The target is a PadR N-terminal domain-containing transcription regulator from the TACK group: MMFLEKISREMRERIVKGFLDIAIMAKLREGNPMSGYDVIAFVHEEFGILLSSGTVYSVLYSMERNGLVRGMWTKRKRVYKLTGRGEEIIKAVLNLIEEIQKTVKLLIGSK

The starting binder is an antibody Fv: VH: QVQLLESGAVLARPGTSVKISCKASGFTFDDYVMHWVKQRPGQGLEWIGGNYIDIGKSMYDPKFQGRVTITADTSTSTVFMELSSLRSEDTAVYYCAREPDFTIYYWGQGTLVTVSS VL: DIQMTQSPSSLSASVGDRVTITCKASQDIVILLSWYQQKPEKAPKSLIYYADELADGVPSRFSGSGSGTDYTLTISSLQPEDFATYYCLQGFSNPRTFGGGTKVEIK

The site is largely helical, running through Tyr37, Asp38, Ile40, Ala41 and His44, past a loop bearing Leu50, to Ser53, Gly54, Tyr57 and Tyr61. A strand-and-loop segment adds Trp73 and the basic run Arg76, Lys77 and Arg78. Target residues carry no prefix, while H: and L: mark the binder's heavy and light chains, each numbered sequentially. Every step alters the template, meaning the best design so far. All structures and binding effects here are computed rather than measured, and they may be mistaken.

Step 1. Determine whether predicted binding rises after H:Tyr105Asp, L:Val30Ile and L:Phe92Trp.

Result: No, it falls. H:Tyr105 rests against Arg76, which the shorter aspartate only grazes. L:Ile30 keeps the valine's contact with Tyr57 but loses Tyr61, and L:Tyr49 leaves Trp73. L:Trp92 adds a backbone hydrogen bond with Ser53 to the one with Gly54, but the lost packing may outweigh it. The starting design remains the template.

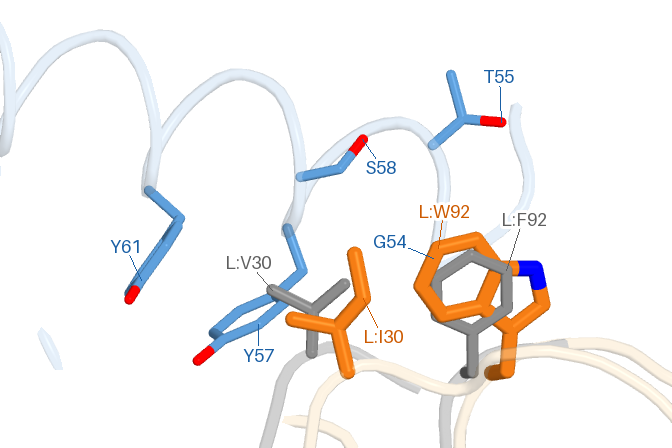
L:Phe92Trp and L:Val30Ile near Gly54, Tyr57 and Tyr61, with old side chains gray, new ones orange and target residues blue. Only one of the repeated predictions is pictured each time, with dashes for its possible hydrogen bonds; a bond that most other predictions lack is treated as absent in the text.

Step 2. True or false: relative to the template, H:Tyr105Phe, H:Tyr106Arg and L:Arg96Tyr are predicted to favor binding.

Result: False; predicted binding is about the same. H:Phe105 has no lasting hold on Arg76, and H:Arg106 replaces a hydrogen bond to that residue with a nearby positive charge. L:Tyr96 hydrogen-bonds to Tyr37 where the arginine reached Ser53, and H:Tyr52 gains Ile40. Gains and losses may cancel, and nothing is carried forward.

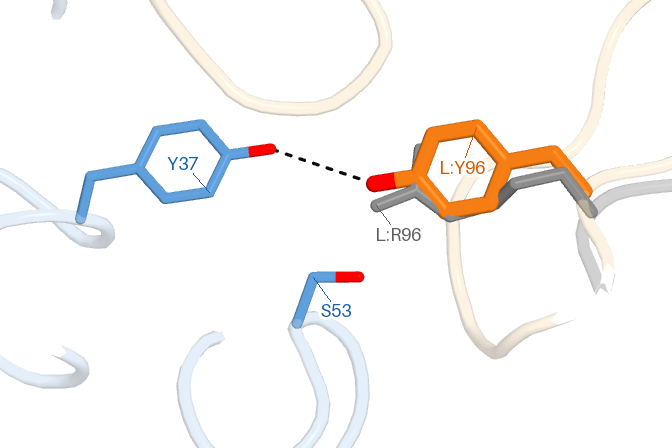
L:Arg96Tyr with target residues Tyr37 and Ser53.

Step 3. Do L:Leu32Phe, L:Glu53Tyr and L:Phe92Leu leave the predicted affinity intact?

Result: No, it drops sharply. In the template, L:Leu32 lies against Tyr57, L:Glu53 against Trp73 and L:Phe92 over Gly54. The variant cannot be placed reliably, so its contacts are unknown. A rigid phenylalanine might crowd Tyr57, but any of the substitutions could be responsible. The template stands.

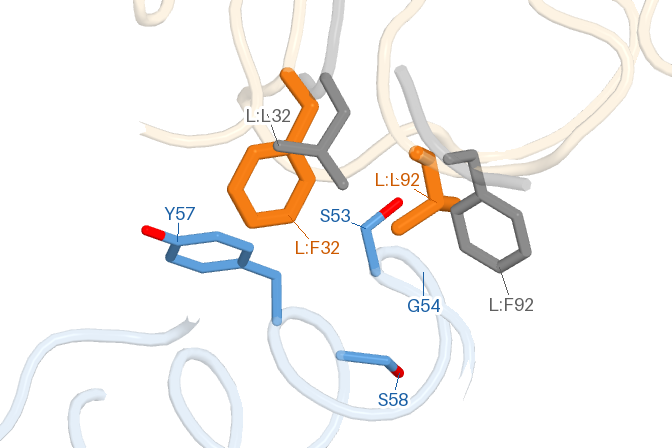
L:Phe92Leu and L:Leu32Phe beside Ser53, Gly54 and Tyr57.

Step 4. Determine whether modelled binding rises after H:Pro100Lys, L:Tyr50Glu and L:Asp56Glu.

Result: No, it falls steeply, and no dependable pose emerges. L:Tyr50 had bridged Tyr57 and Trp73, aromatic packing that glutamate is ill suited to replace. H:Pro100 sat at the edge of Arg76 and Lys77, where lysine could be repelled. The third substitution lengthens the side chain that formed a salt bridge with Arg76. None is kept.

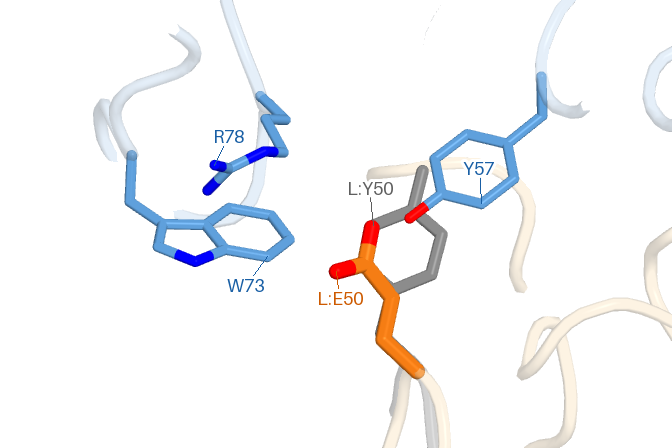
L:Tyr50Glu laid onto the template's pose, with Tyr57, Trp73 and Arg78.

Step 5. True or false: H:Asp31Tyr, H:Tyr52Arg and L:Leu32Phe would be expected to favor binding over the template.

Result: False; they are predicted to disfavor it strongly, and the complex becomes uncertain. H:Asp31 touched Tyr37 and sat close to the like-charged Asp38, but it also paired with Lys77, a salt bridge tyrosine cannot make. H:Arg52 brings charge to a position that packed against the nonpolar Leu50. L:Leu32Phe again alters a partner of Tyr57, though its own effect is not isolated. The template is unchanged.

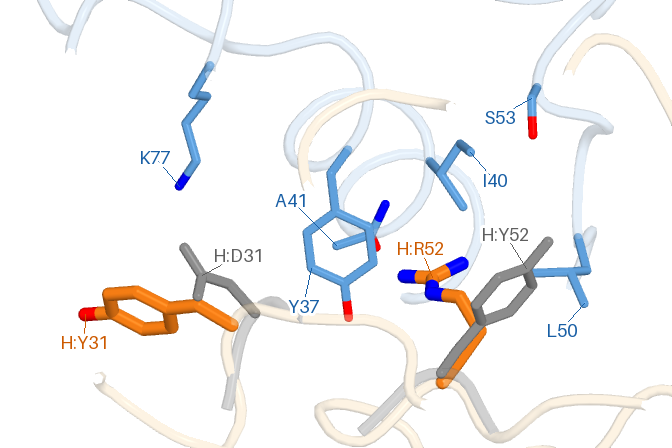
H:Tyr52Arg and H:Asp31Tyr overlaid on the template's pose, near Tyr37, Leu50 and Lys77.

Step 6. Does the computed affinity survive H:Tyr52Arg, H:Asp54Tyr and H:Tyr105Lys?

Result: No, it drops a long way, leaving no trustworthy structure. The tyrosine beside Leu50 is removed again, and a bulky ring replaces H:Asp54, which packed against Tyr37 and made a backbone hydrogen bond to it. H:Lys105 puts a positive charge where a ring met Arg76. Either new charge could be poorly placed, and the variant is dropped.

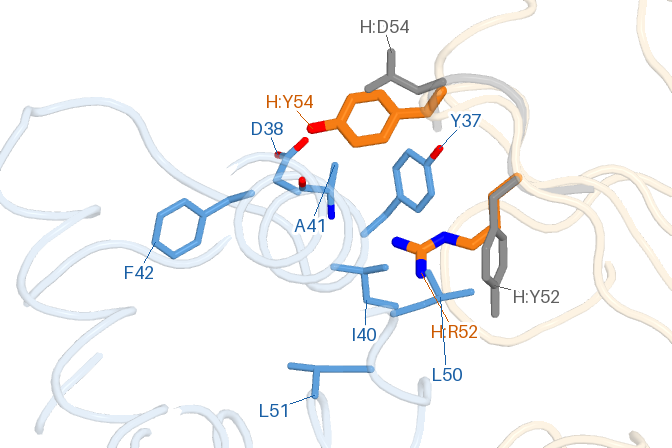
H:Tyr52Arg and H:Asp54Tyr laid onto the template's pose, with Tyr37, Asp38 and Leu50.

Step 7. Determine whether predicted binding rises after H:Phe102Ile, H:Tyr106Trp and L:Val30Leu.

Result: No, it falls. H:Phe102, in the third heavy-chain loop, nestles among Gly36, Tyr37, Ile40, Ser53, Val56 and Tyr57. Isoleucine reaches only Ser53 and Tyr57, which suggests it underfills this pocket. H:Trp106 leans on Arg76 without the former hydrogen bond, and L:Leu30 trades Tyr61 for Ser58. The template stays.

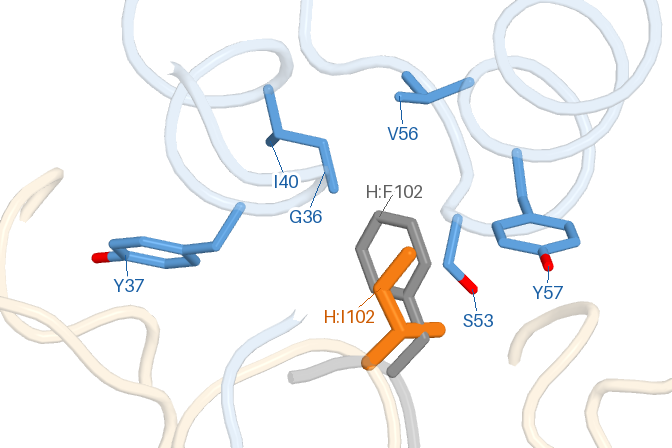
H:Phe102Ile among Gly36, Tyr37, Ile40, Ser53, Val56 and Tyr57.

Step 8. True or false: compared with the template, H:Phe102His, H:Tyr105Arg and L:Val30Ile would favor binding in the model.

Result: False; modelled binding is far weaker and the pose is unresolved. Histidine keeps a ring in the pocket, but a smaller, more polar one that may suit Ile40 and Val56 poorly. H:Arg105 could repel Arg76, and L:Ile30 already lost Tyr61 in step 1. These substitutions are set aside.

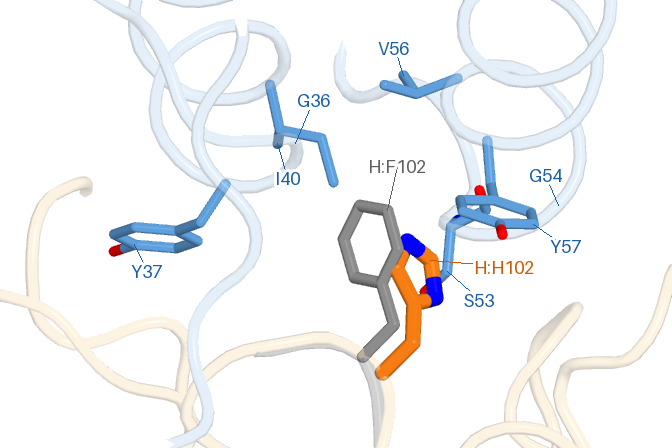
H:Phe102His overlaid on the template's pose, with Tyr37, Ile40, Val56 and Tyr57.

Step 9. Do H:Asp54Arg, L:Phe92Trp and L:Arg96Trp leave the expected affinity intact?

Result: No, it drops. H:Arg54 keeps the aspartate's contacts with Tyr37, and L:Trp92 retains Gly54 while adding Ser53 and Ser58. L:Trp96, however, hardly reaches Ser53, to which the arginine was hydrogen-bonded. H:Asp101 shifts from Lys77 and Arg78 to the backbone of Gly36 and Tyr37, and L:Tyr50 leaves Tyr57. This rearrangement may be the cost, and the starting design is still the template.

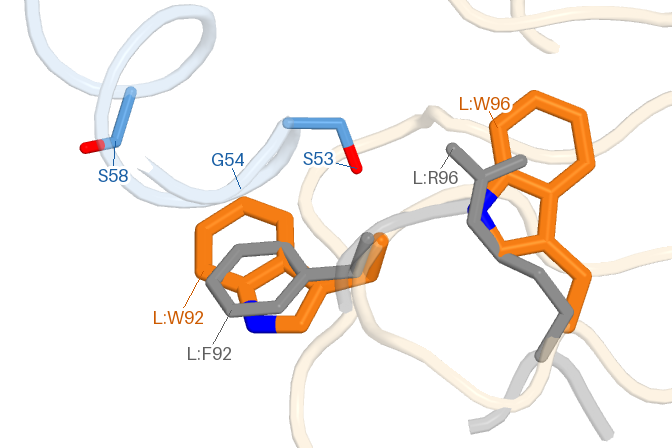
L:Phe92Trp and L:Arg96Trp beside Ser53, Gly54 and Ser58.

Step 10. Determine whether computed binding rises after H:Asp54Arg, H:Tyr105Asp and L:Phe92Trp.

Result: Yes, it rises. H:Arg54 holds on to Tyr37 and now forms a salt bridge with Asp38, an acidic neighbor that the original aspartate could not pair with. L:Trp92 makes backbone hydrogen bonds with both Ser53 and Gly54. H:Asp105 only brushes Arg76, and L:Asp56 loses its salt bridge to that residue, so not every contact improves.

Each substitution has already appeared in a weaker variant. Unlike step 1, this one has H:Arg54 and retains L:Val30; unlike step 9, it has H:Asp105 and retains L:Arg96. The gain therefore belongs to the combination, which becomes the template.

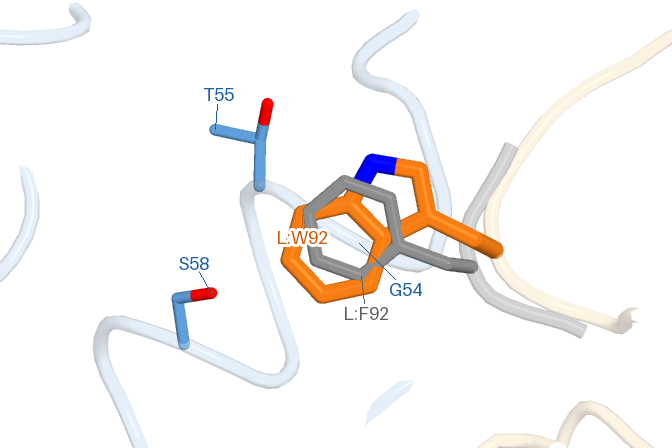
L:Phe92Trp next to Gly54, Thr55 and Ser58.

Step 11. True or false: relative to the new template, H:Ile55Phe, H:Asp101Ser and H:Phe102Arg are predicted to favor binding.

Result: False; they are predicted to weaken it greatly, and no convincing complex forms. Arginine would bring charge into the largely nonpolar pocket of H:Phe102. H:Asp101 lay along Lys77 and hydrogen-bonded to the Arg78 backbone, which serine may be too short to do. H:Phe55 adds bulk where isoleucine met Ile40, Ala41 and His44. The step 10 template is retained.

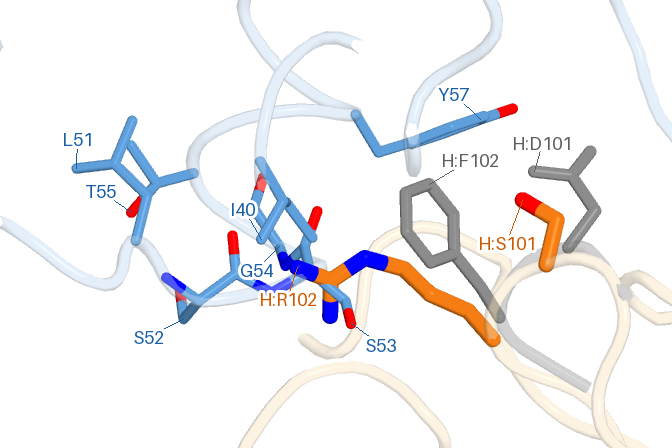
H:Phe102Arg and H:Asp101Ser laid onto the template's pose, near Ile40, Ser53 and Tyr57.

Step 12. Is the modelled affinity intact after H:Ile55Thr, H:Phe102Ile and H:Asp105Thr?

Result: No, it drops heavily, with the binder's placement in doubt. The pocket loses its ring as in step 7, while H:Thr55 offers less nonpolar surface to Ile40, Ala41 and His44. H:Thr105 removes a negative charge from the fringe of Arg76. Thinner packing is a plausible cause, and none of this is carried forward.

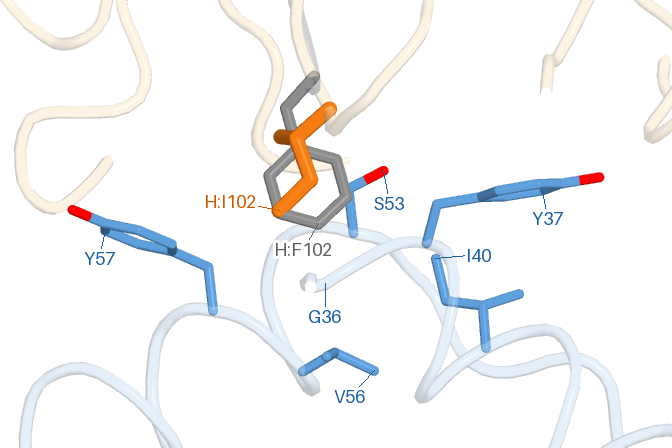
H:Phe102Ile with Tyr37, Ile40, Ser53, Val56 and Tyr57.

Step 13. Determine whether predicted binding rises after H:Ile55Leu, H:Pro100Asp and L:Glu53Arg.

Result: Yes, it rises. Where proline rested against Arg76, H:Asp100 forms a salt bridge with Lys77. L:Arg53 packs against Trp73, which glutamate had scarcely reached in the template; arginine's flat, charged tip generally suits an aromatic face. H:Leu55 keeps Ala41 and His44 but gives up Ile40. Elsewhere, the H:Ile104 backbone and L:Ser46 gain hydrogen bonds to Arg76, and L:Tyr50 regains Tyr57. A closer fit around the basic segment may explain the gain, though no substitution is tested alone. All three enter the template.

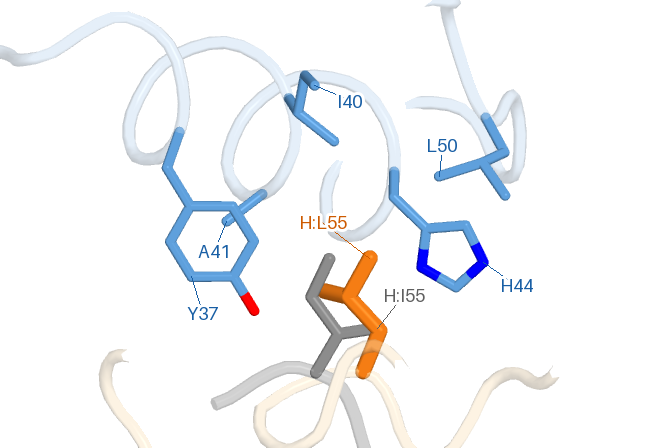
H:Ile55Leu beside Ile40, Ala41 and His44.

Step 14. True or false: H:Asp30Gln, H:Leu55Ile and L:Ser93Trp would be expected to favor binding over this template.

Result: False; predicted binding is much weaker. H:Gln30 is as marginal to Tyr37 as the aspartate was, and H:Ile55 meets Ala41 and His44 just as leucine did. L:Trp93 packs against Ser52, which serine only skimmed. L:Arg96 loses its hydrogen bond to Ser53, but the backbones of L:Gly91 and L:Trp92 gain bonds there. The contacts do not explain so large a fall, and the template holds.

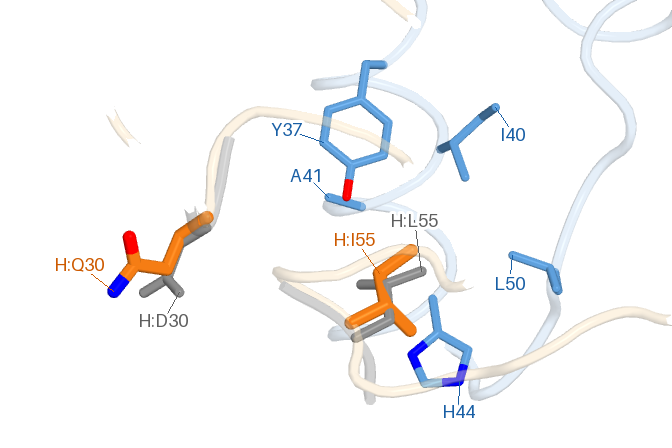
H:Leu55Ile and H:Asp30Gln near Tyr37, Ala41 and His44.

Step 15. Do H:Val33His, H:Asp101Ser and L:Gly91Ser leave the computed affinity intact?

Result: No, it drops sharply, and the pose cannot be determined with confidence. Histidine is larger and more polar than the valine that sat against Tyr37. H:Ser101 again removes the acid beside Lys77 and Arg78, and L:Ser91 adds a side chain where glycine lay at the edge of Ser53. Crowding or lost polar contacts could be responsible. The template is kept.

The best design overall comes from step 13 and is predicted to bind far better than the start, with a confidently modelled interface. It carries H:Asp54Arg, H:Ile55Leu, H:Pro100Asp, H:Tyr105Asp, L:Glu53Arg and L:Phe92Trp.

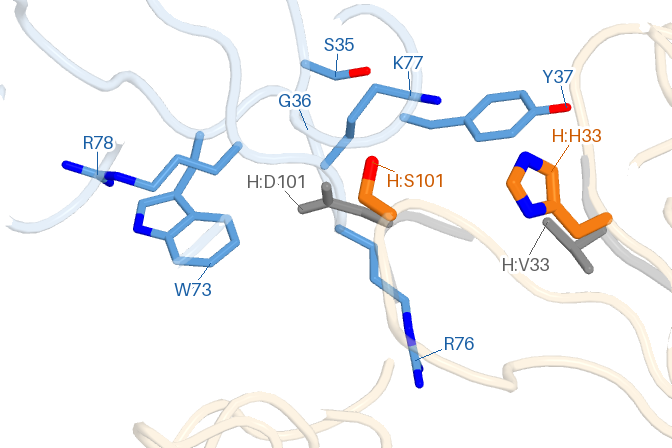
H:Asp101Ser and H:Val33His overlaid on the template's pose, with Tyr37, Lys77 and Arg78.

The final sequence is: VH: QVQLLESGAVLARPGTSVKISCKASGFTFDDYVMHWVKQRPGQGLEWIGGNYIRLGKSMYDPKFQGRVTITADTSTSTVFMELSSLRSEDTAVYYCAREDDFTIDYWGQGTLVTVSS VL: DIQMTQSPSSLSASVGDRVTITCKASQDIVILLSWYQQKPEKAPKSLIYYADRLADGVPSRFSGSGSGTDYTLTISSLQPEDFATYYCLQGWSNPRTFGGGTKVEIK

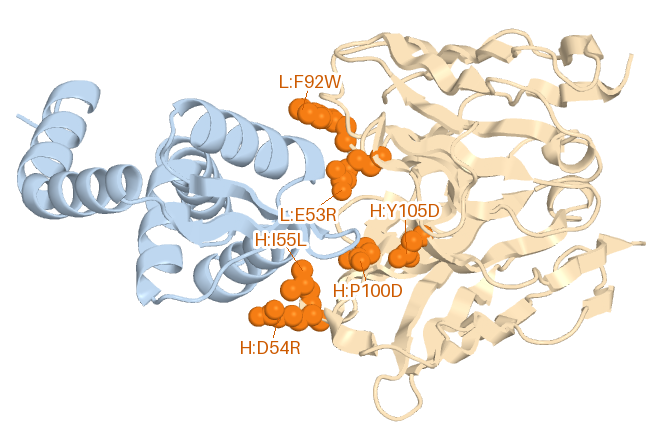
The whole final complex, with the target pale blue, the binder pale orange and side chains that differ from the start as orange spheres.

What does this target want from a binder? The predictions favor a nonpolar center, with phenylalanine at H:102 filling the pocket by Ile40, Val56 and Tyr57. Around it, L:Val30, L:Leu32 and L:Tyr50 enclose Tyr57, H:Val33 and H:Tyr52 meet Tyr37, and an aliphatic side chain at H:55 lies against Ala41 and His44. An aromatic residue at L:92 covers Gly54 while its backbone hydrogen-bonds there, and L:Arg96 reaches Ser53.

At the edges, the predictions favor complementary charge. In the final model H:Arg54 pairs with Asp38 and Glu45, aspartates at H:100, H:101 and H:105 line the stretch from Arg76 to Arg78, and L:Arg53 lies on Trp73.

They argue against smaller or more polar residues at H:102, charge in place of H:Tyr52 or L:Tyr50, serine at H:101 and extra bulk at L:32. Added positive charge near Arg76 and Lys77 never accompanies a gain. Because the substitutions come in groups, these preferences are inferences, and a residue's value can depend on what changes with it.